The starting design is an 86-residue helical minibinder that lays its fourth helix along a mostly helical surface of a ProQ/FINO family protein from Betaproteobacteria. All structures and binding outcomes here are computed predictions, and none comes from an experiment.

Target sequence: MKPNTETALGAALKSAVQSLSKKKQTEMIADHVYSKFDVFRQFRPLALGIHESLIAALPQFDSTLISRVVANHCRKPRYVKSLARGGKRFDLANKPVGEVSAEEKKAAEQMSAPKPAPAPADAAPAEPAGDAAE

Starting binder: SEEFERMIRKLVETLAKAGKMSEKEAREYVERVIAAESEEELMEIMEDFKRKIRETSDEIEAMLAVFVFREGLEIKYRKLMRARAQ

A model of the two together, with the target as the first chain:
């Protein structure tokens, strides 16, 4: 594990980065995650709790921004389609550590399907009611 | 001075004080960015900077430095594009 002691240079660089918008900082972290972790580049289904594993692997970054990177990744259509295909879930080392459940697969299939235009206003809840289809 | 110039100068002076490049190299980076008139020139400067900083700094410092340098070049690029549109 790399020491958490920060050099004067490291502190100055972090300060320069922190003066940028949260959006830019999130983009920087995302670029790093994609460069370092094959499981993200391959859009494989991720292990449950992957954000905690990523926070532990990248202690130099703000944990809230890391969580945002993971959330942004998981909303992408390519990731949703990977869940809809089902199969195994993978950890940061790109090793299988679980499976996409039938319920998760079904939910992902519904999210990736074309939706009819909503007839009235946006009265629907932010997310589907209930988490189990069966 | 311009925002991109201040950002780039502060970065490379900080790197020079930390021994990651010479003061001459730091001034040259600022001068090259100021003089750049095309996206191709900016990309060349970016690649030179990436190579230099990766040779002299650890992974975390290099990543942060490269990100700040790229953001400064992006500001310069946007100014070039606005000037050409006028």
């Amino acid at each position: 594990m790399k020491p958490n002691t920060e050099t004067a240079l490291g502190a100055a660089l972090k300060s320069a980065v922190q003066s940028l918008s949260k959006k830019k900082q999130t983009e920087m972290i995302a670029d790093h995650v994609y460069s370092k972790f094959d499981v993200f580049r391959q859009f494989r289904p991720l292990a449950l709790g992957i954000h905690e594993s990523l926070i532990a692997a990248l202690p130099q970054f703000d944990s809230t921004l890391i969580s945002r990177v993971v959330a942004n990744h998981c909303r992408k259509p390519r990731y949703v389609k990977s869940l809809a295909r089902g199969g195994k879930r993978f950890d940061l080392a790109n090793k299988p550590v679980g499976e996409v459940s039938a319920e998760e697969k079904k939910a992902a299939e519904q999210m990736s399907a074309p939706k009819p235009a909503p007839a009235p206003a946006d009265a629907a809840p932010a997310e589907p009611a209930g988490d189990a289809a069966e | 001075s311009e925002e991109f110039e201040r950002m780039i100068r502060k970065l490379v002076e900080t790197l020079a004080k930390a021994g990651k490049m010479s003061e001459k190299e730091a001034r040259e980076y600022v001068e090259r960015v100021i003089a750049a008139e095309s996206e191709e020139e900016l990309m060349e400067i970016m690649e030179d900077f990436k190579r230099k900083i990766r040779e002299t700094s650890d992974e975390i410092e290099a990543m942060l430095a490269v990100f700040v340098f790229r953001e400064g070049l992006e500001i310069k690029y946007r100014k070039l594009m606005r000037a050409r549109a006028q």

In the middle of helix 4, binder L64, A65, F67 and V68 cover a hydrophobic patch made of target L13, A16, V17, L20 and M28. Earlier in the helix, I60 meets target Q60, E61 hydrogen-bonds to target T7, and M63 rests on target H32 and F61. Further along, E71 and E74 form salt bridges with target K24, which also has the binder's positive R78 nearby. Binder L15 and A18 from helix 1, with loop residue K20, gather around target L9.

## Variant 1: M63S+A65M

Binder M63 lies against target H32 and F61, and A65 against target L13. Shrinking the first and enlarging the second is predicted to weaken binding, so the starting sequence remains the working design. S63 hydrogen-bonds to target H32 but loses F61, while M65 reaches target L9 as well as L13. Lost nonpolar contact or crowding could be responsible, but the pair doesn't separate them.

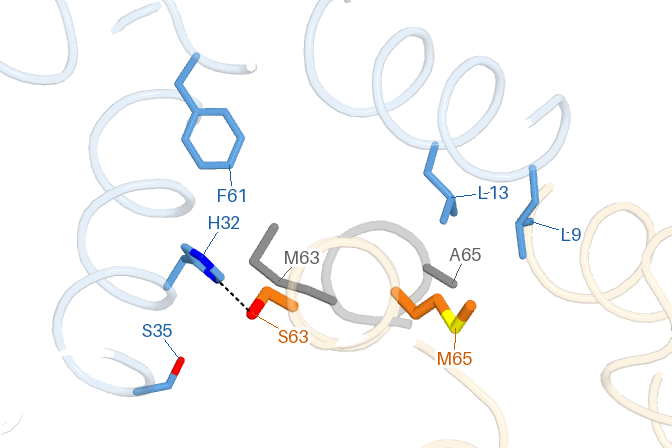
M63S+A65M beside target L9, L13, H32, S35 and F61, with old side chains gray, new ones orange and target residues blue. Dashes in these pictures mark polar contacts in a single prediction; the text follows the consensus of the predictions, so the two can differ.

## Variant 2: L64M+V68L

Binder L64 sits among target L13, V17 and M28, while V68 touches only target A16. The double mutant is a better predicted binder and becomes the working design. Both positions keep their partners, with M64 adding target K14 and L68 adding target V17. Binder E59 also gains a salt bridge to target K36. The longer side chains probably fill the patch more completely, though this variant alone can't credit either.

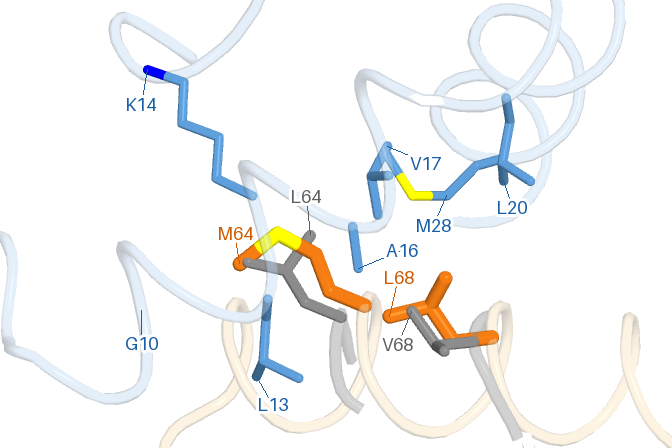
L64M+V68L against target L13, K14, A16, V17 and M28.

## Variant 3: R70K

In the working design, binder R70 forms a salt bridge with target D31. Lysine is predicted to be neutral here and is not adopted. It makes the same bridge, suggesting that either positive side chain can serve.

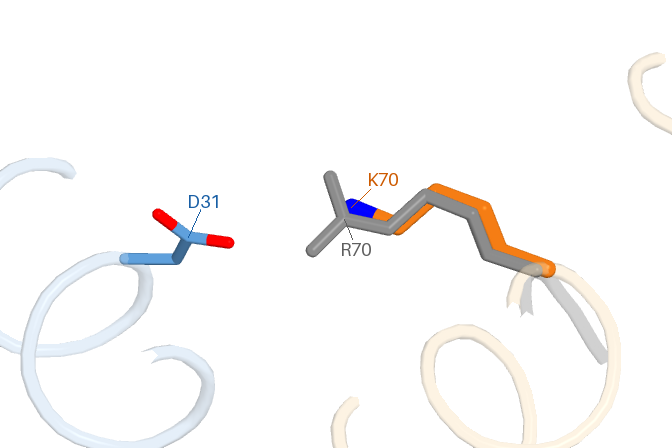
R70K next to target D31.

## Variant 4: M63F+F67E

Binder M63 now contacts target M28, H32 and F61, and F67 spans target L20, K24, E27 and M28. Together these mutations are predicted to be deleterious. F63 keeps the methionine's partners, but E67 retains only target M28 and puts a negative charge near target D31. The salt bridges from binder E59 and R70 also disappear. Replacing a broad ring with a repelled carboxylate is a plausible cause, although F63 may contribute.

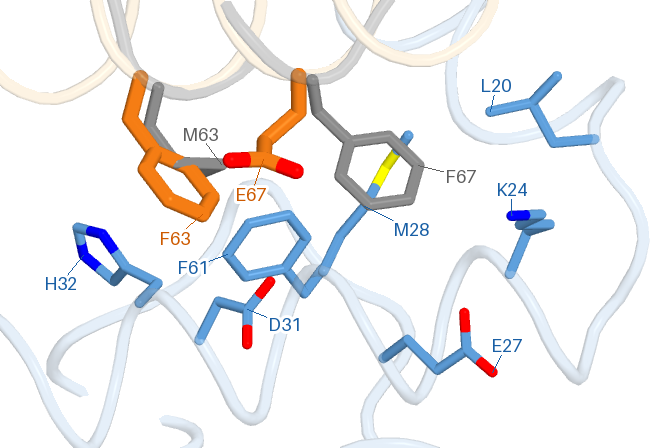
M63F+F67E with target L20, K24, E27, M28, D31, H32 and F61.

## Variant 5: E71Q

Binder E71 leans on target K24 and pairs with its charge. The amide is predicted to be tolerated, with no clear gain, so E71 stays. Q71 hydrogen-bonds to the same lysine, which may compensate for the lost ion pair. Binder R70 also loses its bridge to target D31, at no evident cost.

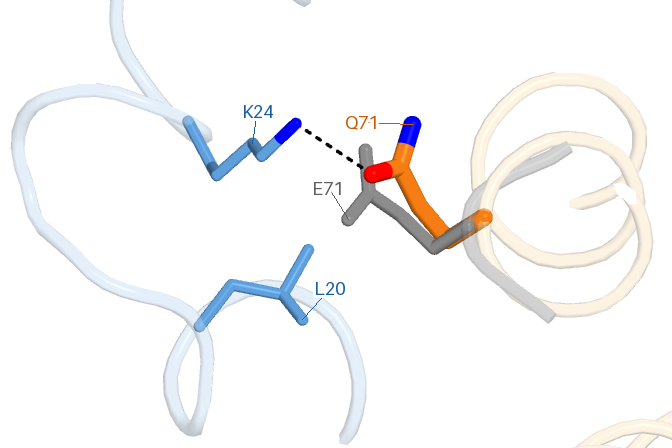
E71Q near target L20 and K24.

## Variant 6: E59Q+E61F

Binder E59 touches target H32 and bridges to K36, while E61 hydrogen-bonds to target T7 and lies along L9, G10 and L13. Replacing both glutamates gives a poorer predicted binder. Q59 only grazes target H32. The new phenylalanine adds contact with target E6 but cannot make the hydrogen bond, and binder A65 comes off target L13. The lost polar links may outweigh the gains, which include a bridge from binder K20 to target E6.

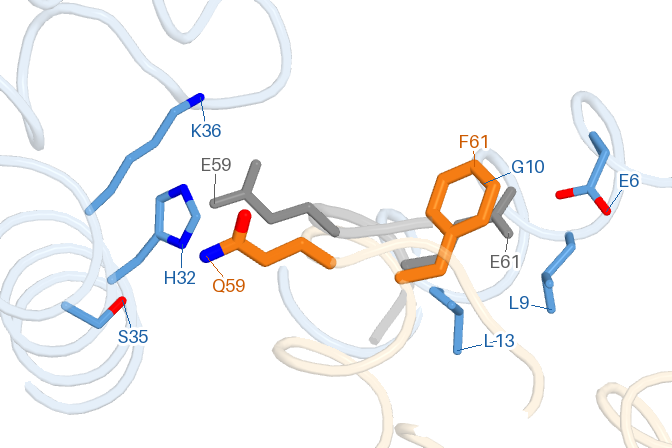
E59Q+E61F among target E6, L9, G10, L13, H32 and K36.

## Variant 7: M63V

Binder M63 reaches across target M28, H32 and F61. Valine is predicted to strengthen binding, and it joins L64M+V68L in the working design. V63 keeps target M28 and H32, while binder I60 takes over the contact with target F61. A compact nonpolar side chain may let this end of the helix settle more comfortably.

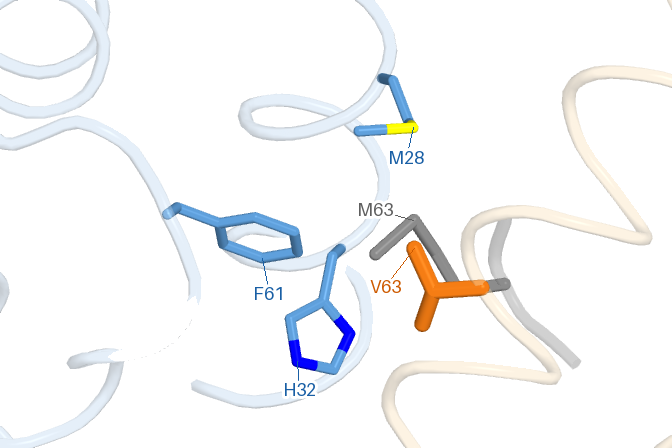
M63V facing target M28, H32 and F61.

## Variant 8: M64L+E74R

Binder M64 contacts target L13, K14, V17 and M28, and E74 pairs with target K24. This combination is predicted to be damaging. L64 keeps the same partners, while R74 finds a salt bridge to target E27 but brings positive charge close to K24. Binder I60 and E61 both lose some packing. Repulsion, a changed central fit or both could explain the result.

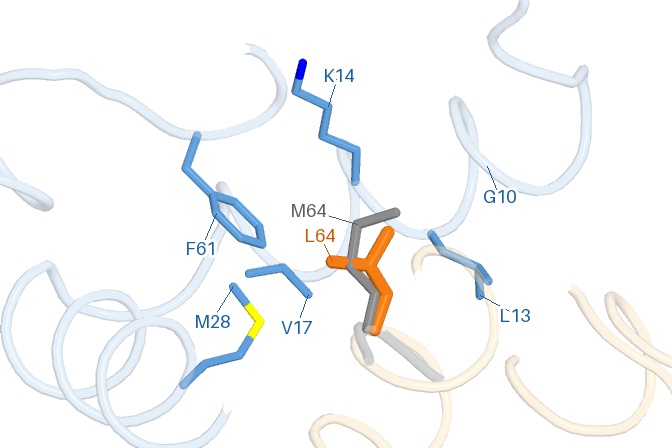
The M64L mutation with target G10, L13, K14, V17, M28 and F61.

## Variant 9: M64L

Here only binder M64 changes, in its seat among target L13, K14, V17 and M28. Going back to leucine is predicted to weaken binding. Leucine touches those same residues, but binder E61 loses target G10 and L13, and binder A65 also loses L13. This isolates a benefit of methionine, perhaps because its flexible, unbranched chain lets its neighbors approach the target.

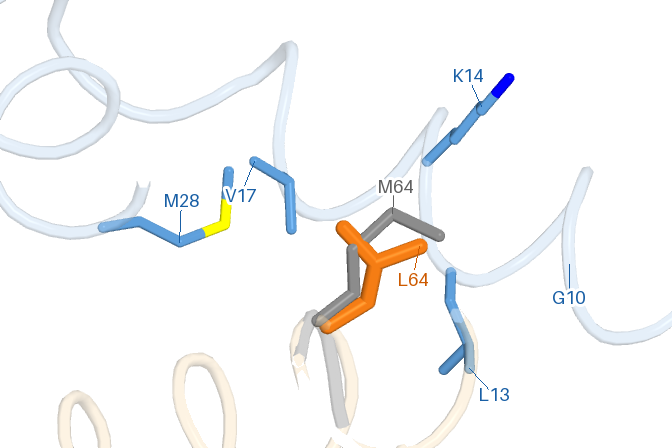
M64L amid target G10, L13, K14, V17 and M28.

## Variant 10: I60P

Binder I60 rests on target loop residues Q60 and F61. With proline there, the design is a poorer predicted binder. P60 keeps only target Q60, and binder V63 and M64 both lose target M28. Proline has less reach and restricts the backbone, which may shift how the helix sits.

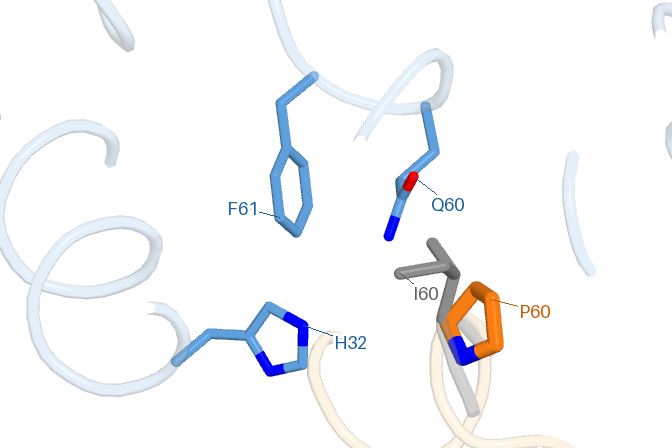
I60P beside target H32, Q60 and F61.

## Variant 11: I60D+F67Y

Binder I60 covers target Q60 and F61, and F67 covers target L20, K24, E27 and M28. Making both more polar is predicted to be strongly deleterious. D60 hydrogen-bonds to target Q60, and Y67 to target E27 and the backbone of K24. However, D60 lets go of target F61, and binder V63 of target M28. The new hydrogen bonds probably fail to repay the lost packing and the cost of taking polar groups out of water. Neither mutation is tested alone.

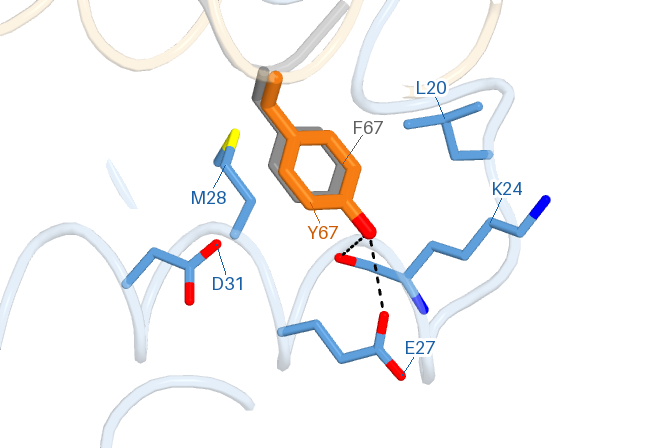
The F67Y mutation with target L20, K24, E27, M28 and D31.

## Variant 12: M64I

Binder M64 extends to target K14 as well as L13, V17 and M28. Isoleucine is predicted to be deleterious. It no longer reaches K14, and binder E61, V63 and A65 each give up some packing. Since isoleucine is also hydrophobic, the likely problem is its shorter shape, branched close to the backbone.

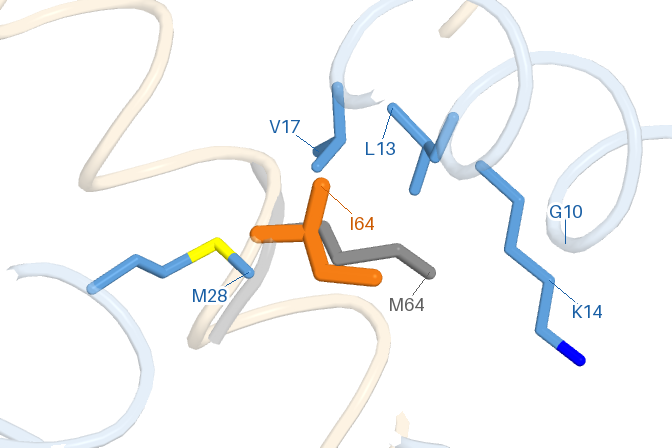
M64I against target G10, L13, K14, V17 and M28.

## Variant 13: E59Q+F67W

Binder E59 contacts target H32 and K36, while F67 lies over target L20, K24, E27 and M28. The pair is predicted to be neutral and is not carried forward. Q59 keeps target H32 without the K36 salt bridge. W67 keeps target E27 and M28, and binder L68 and E71 pick up target L20. Another aromatic ring seems acceptable when neighbors can compensate, though opposing effects of the two mutations could also cancel.

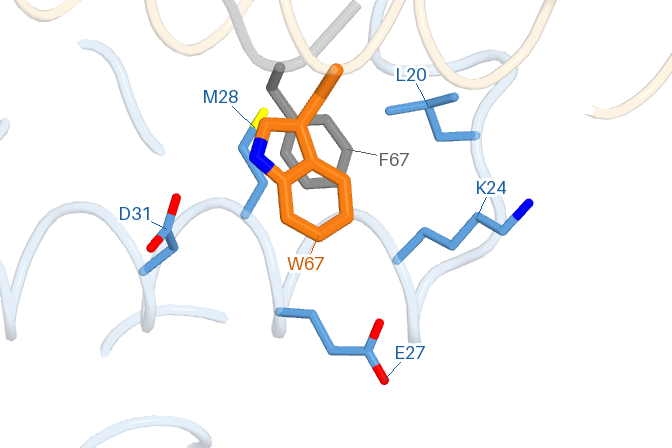
The F67W mutation near target L20, K24, E27, M28 and D31.

## Variant 14: V63F+M64E

Binder V63 touches target M28 and H32, next to M64 in the hydrophobic patch. This variant is a much poorer predicted binder. F63 contacts target H32 and S35 but leaves M28, and E64 loses target K14 while staying against L13, V17 and M28. A charge among those nonpolar residues is probably costly, and the bulky ring may add to the trouble.

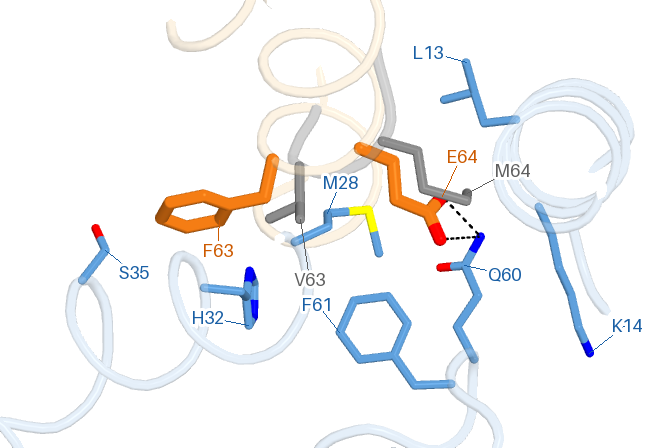
V63F+M64E with target L13, K14, M28, H32, S35 and F61.

## Variant 15: M64D

This mutation replaces only binder M64, the partner of target L13, K14, V17 and M28. Aspartate is predicted to weaken binding sharply. It reaches only target L13 and V17, forms no salt bridge with K14, and leaves neighboring binder residues with less packing. It appears both too short and too polar for the site.

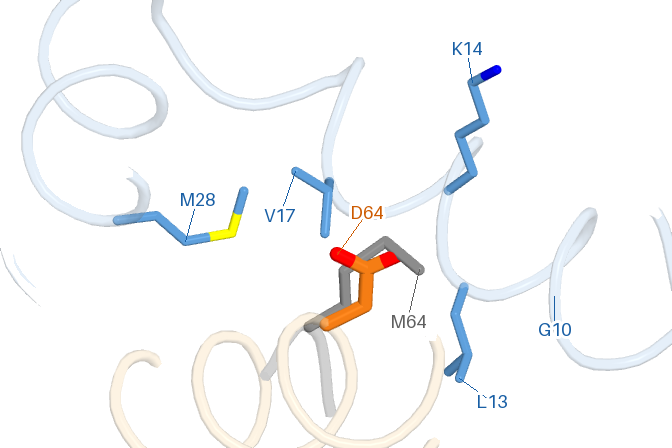
M64D among target G10, L13, K14, V17 and M28.

## Variant 16: E59D

Binder E59 lies against target H32 and K36, pairing with the lysine's charge. Shortening it by one carbon is predicted to be damaging. D59 merely brushes both residues and loses the salt bridge. Because E59Q+F67W also lacks that bridge yet is predicted to be neutral, reduced packing on target H32 may matter as much as the ion pair.

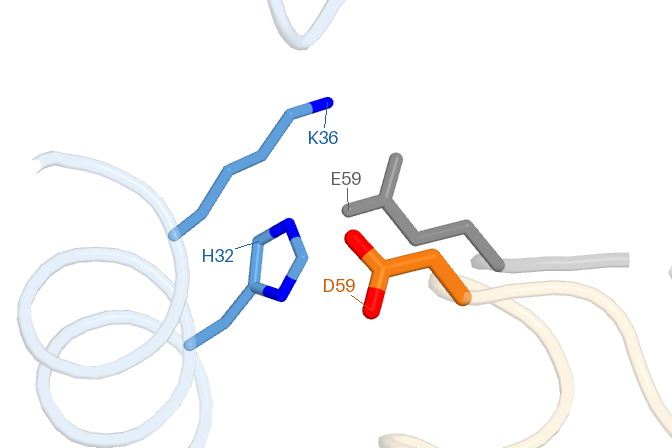
E59D beside target H32 and K36.

## Variant 17: M64V

Binder M64 spans the patch from target L13 and K14 to V17 and M28. Valine makes a far poorer predicted binder. It misses target K14, and binder E61, V63 and A65 lose the same contacts as with isoleucine. The contacts alone don't explain the larger penalty, but the smaller valine may leave more space unfilled.

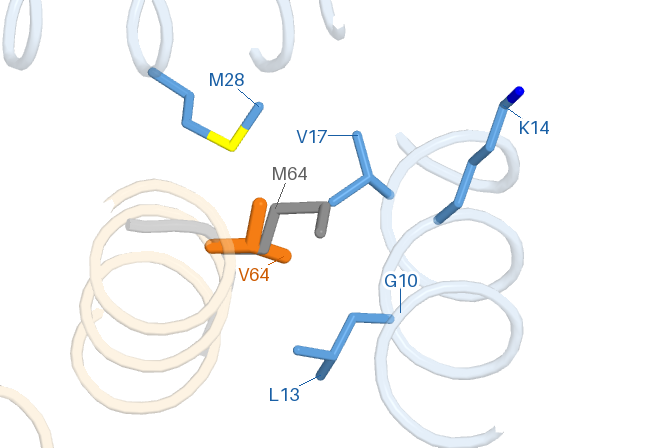
M64V with target G10, L13, K14, V17 and M28.

## Variant 18: L15I

Binder L15, on helix 1, touches target L9. Swapping it for its isomer is predicted to be severely damaging, so leucine stays. The variant cannot be placed reliably on the target, which leaves no new contacts to interpret. Branching near the backbone might disturb helix 1 or its packing, but that is conjecture.

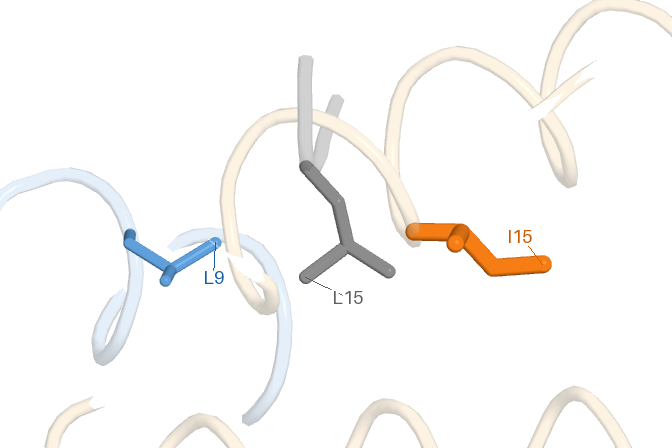
L15I near target L9, with the variant laid onto the working design's pose.

## The resulting design

The best design is L64M+V68L+M63V, from variant 7. It is a much better predicted binder than the start, and its interface is modelled with confidence.

Final binder: SEEFERMIRKLVETLAKAGKMSEKEAREYVERVIAAESEEELMEIMEDFKRKIRETSDEIEAVMAVFLFREGLEIKYRKLMRARAQ

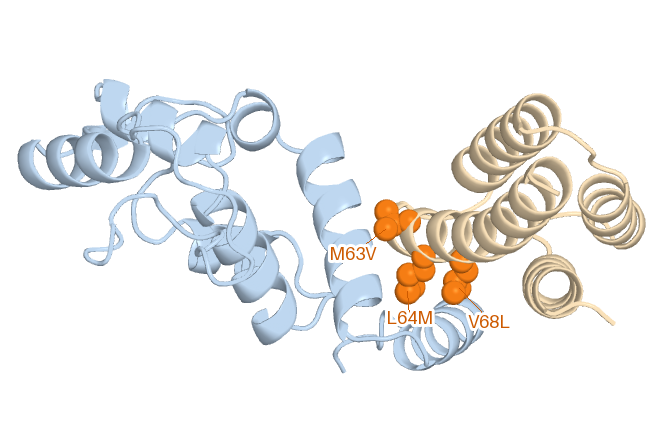
The whole final complex, with the target pale blue, the binder pale orange and side chains that differ from the start as orange spheres.

The predictions favor a closely fitted nonpolar face on helix 4. Binder position 64 is the clearest case, preferring long, flexible methionine against target L13, K14, V17 and M28. Leucine and isoleucine fare worse there, and valine and aspartate far worse. Beside it, the favored residues are compact valine at 63 and isoleucine at 60, which reaches target F61. An aromatic ring at 67 and leucine at 68 complete the face, though neither position is varied alone. On helix 1, leucine is strongly preferred to isoleucine at 15, opposite target L9.

Around the rim, the predictions favor glutamate over aspartate at binder position 59, reaching target H32 and K36, and more tentatively a hydrogen-bonding glutamate at 61 for target T7. Positions 70 and 71 accept conservative changes that keep a polar link to target D31 and K24. The changes to avoid are acids on the hydrophobic face, proline at 60 and, probably, like charges beside target D31 or K24 and hydrogen bonds gained at the expense of nonpolar packing.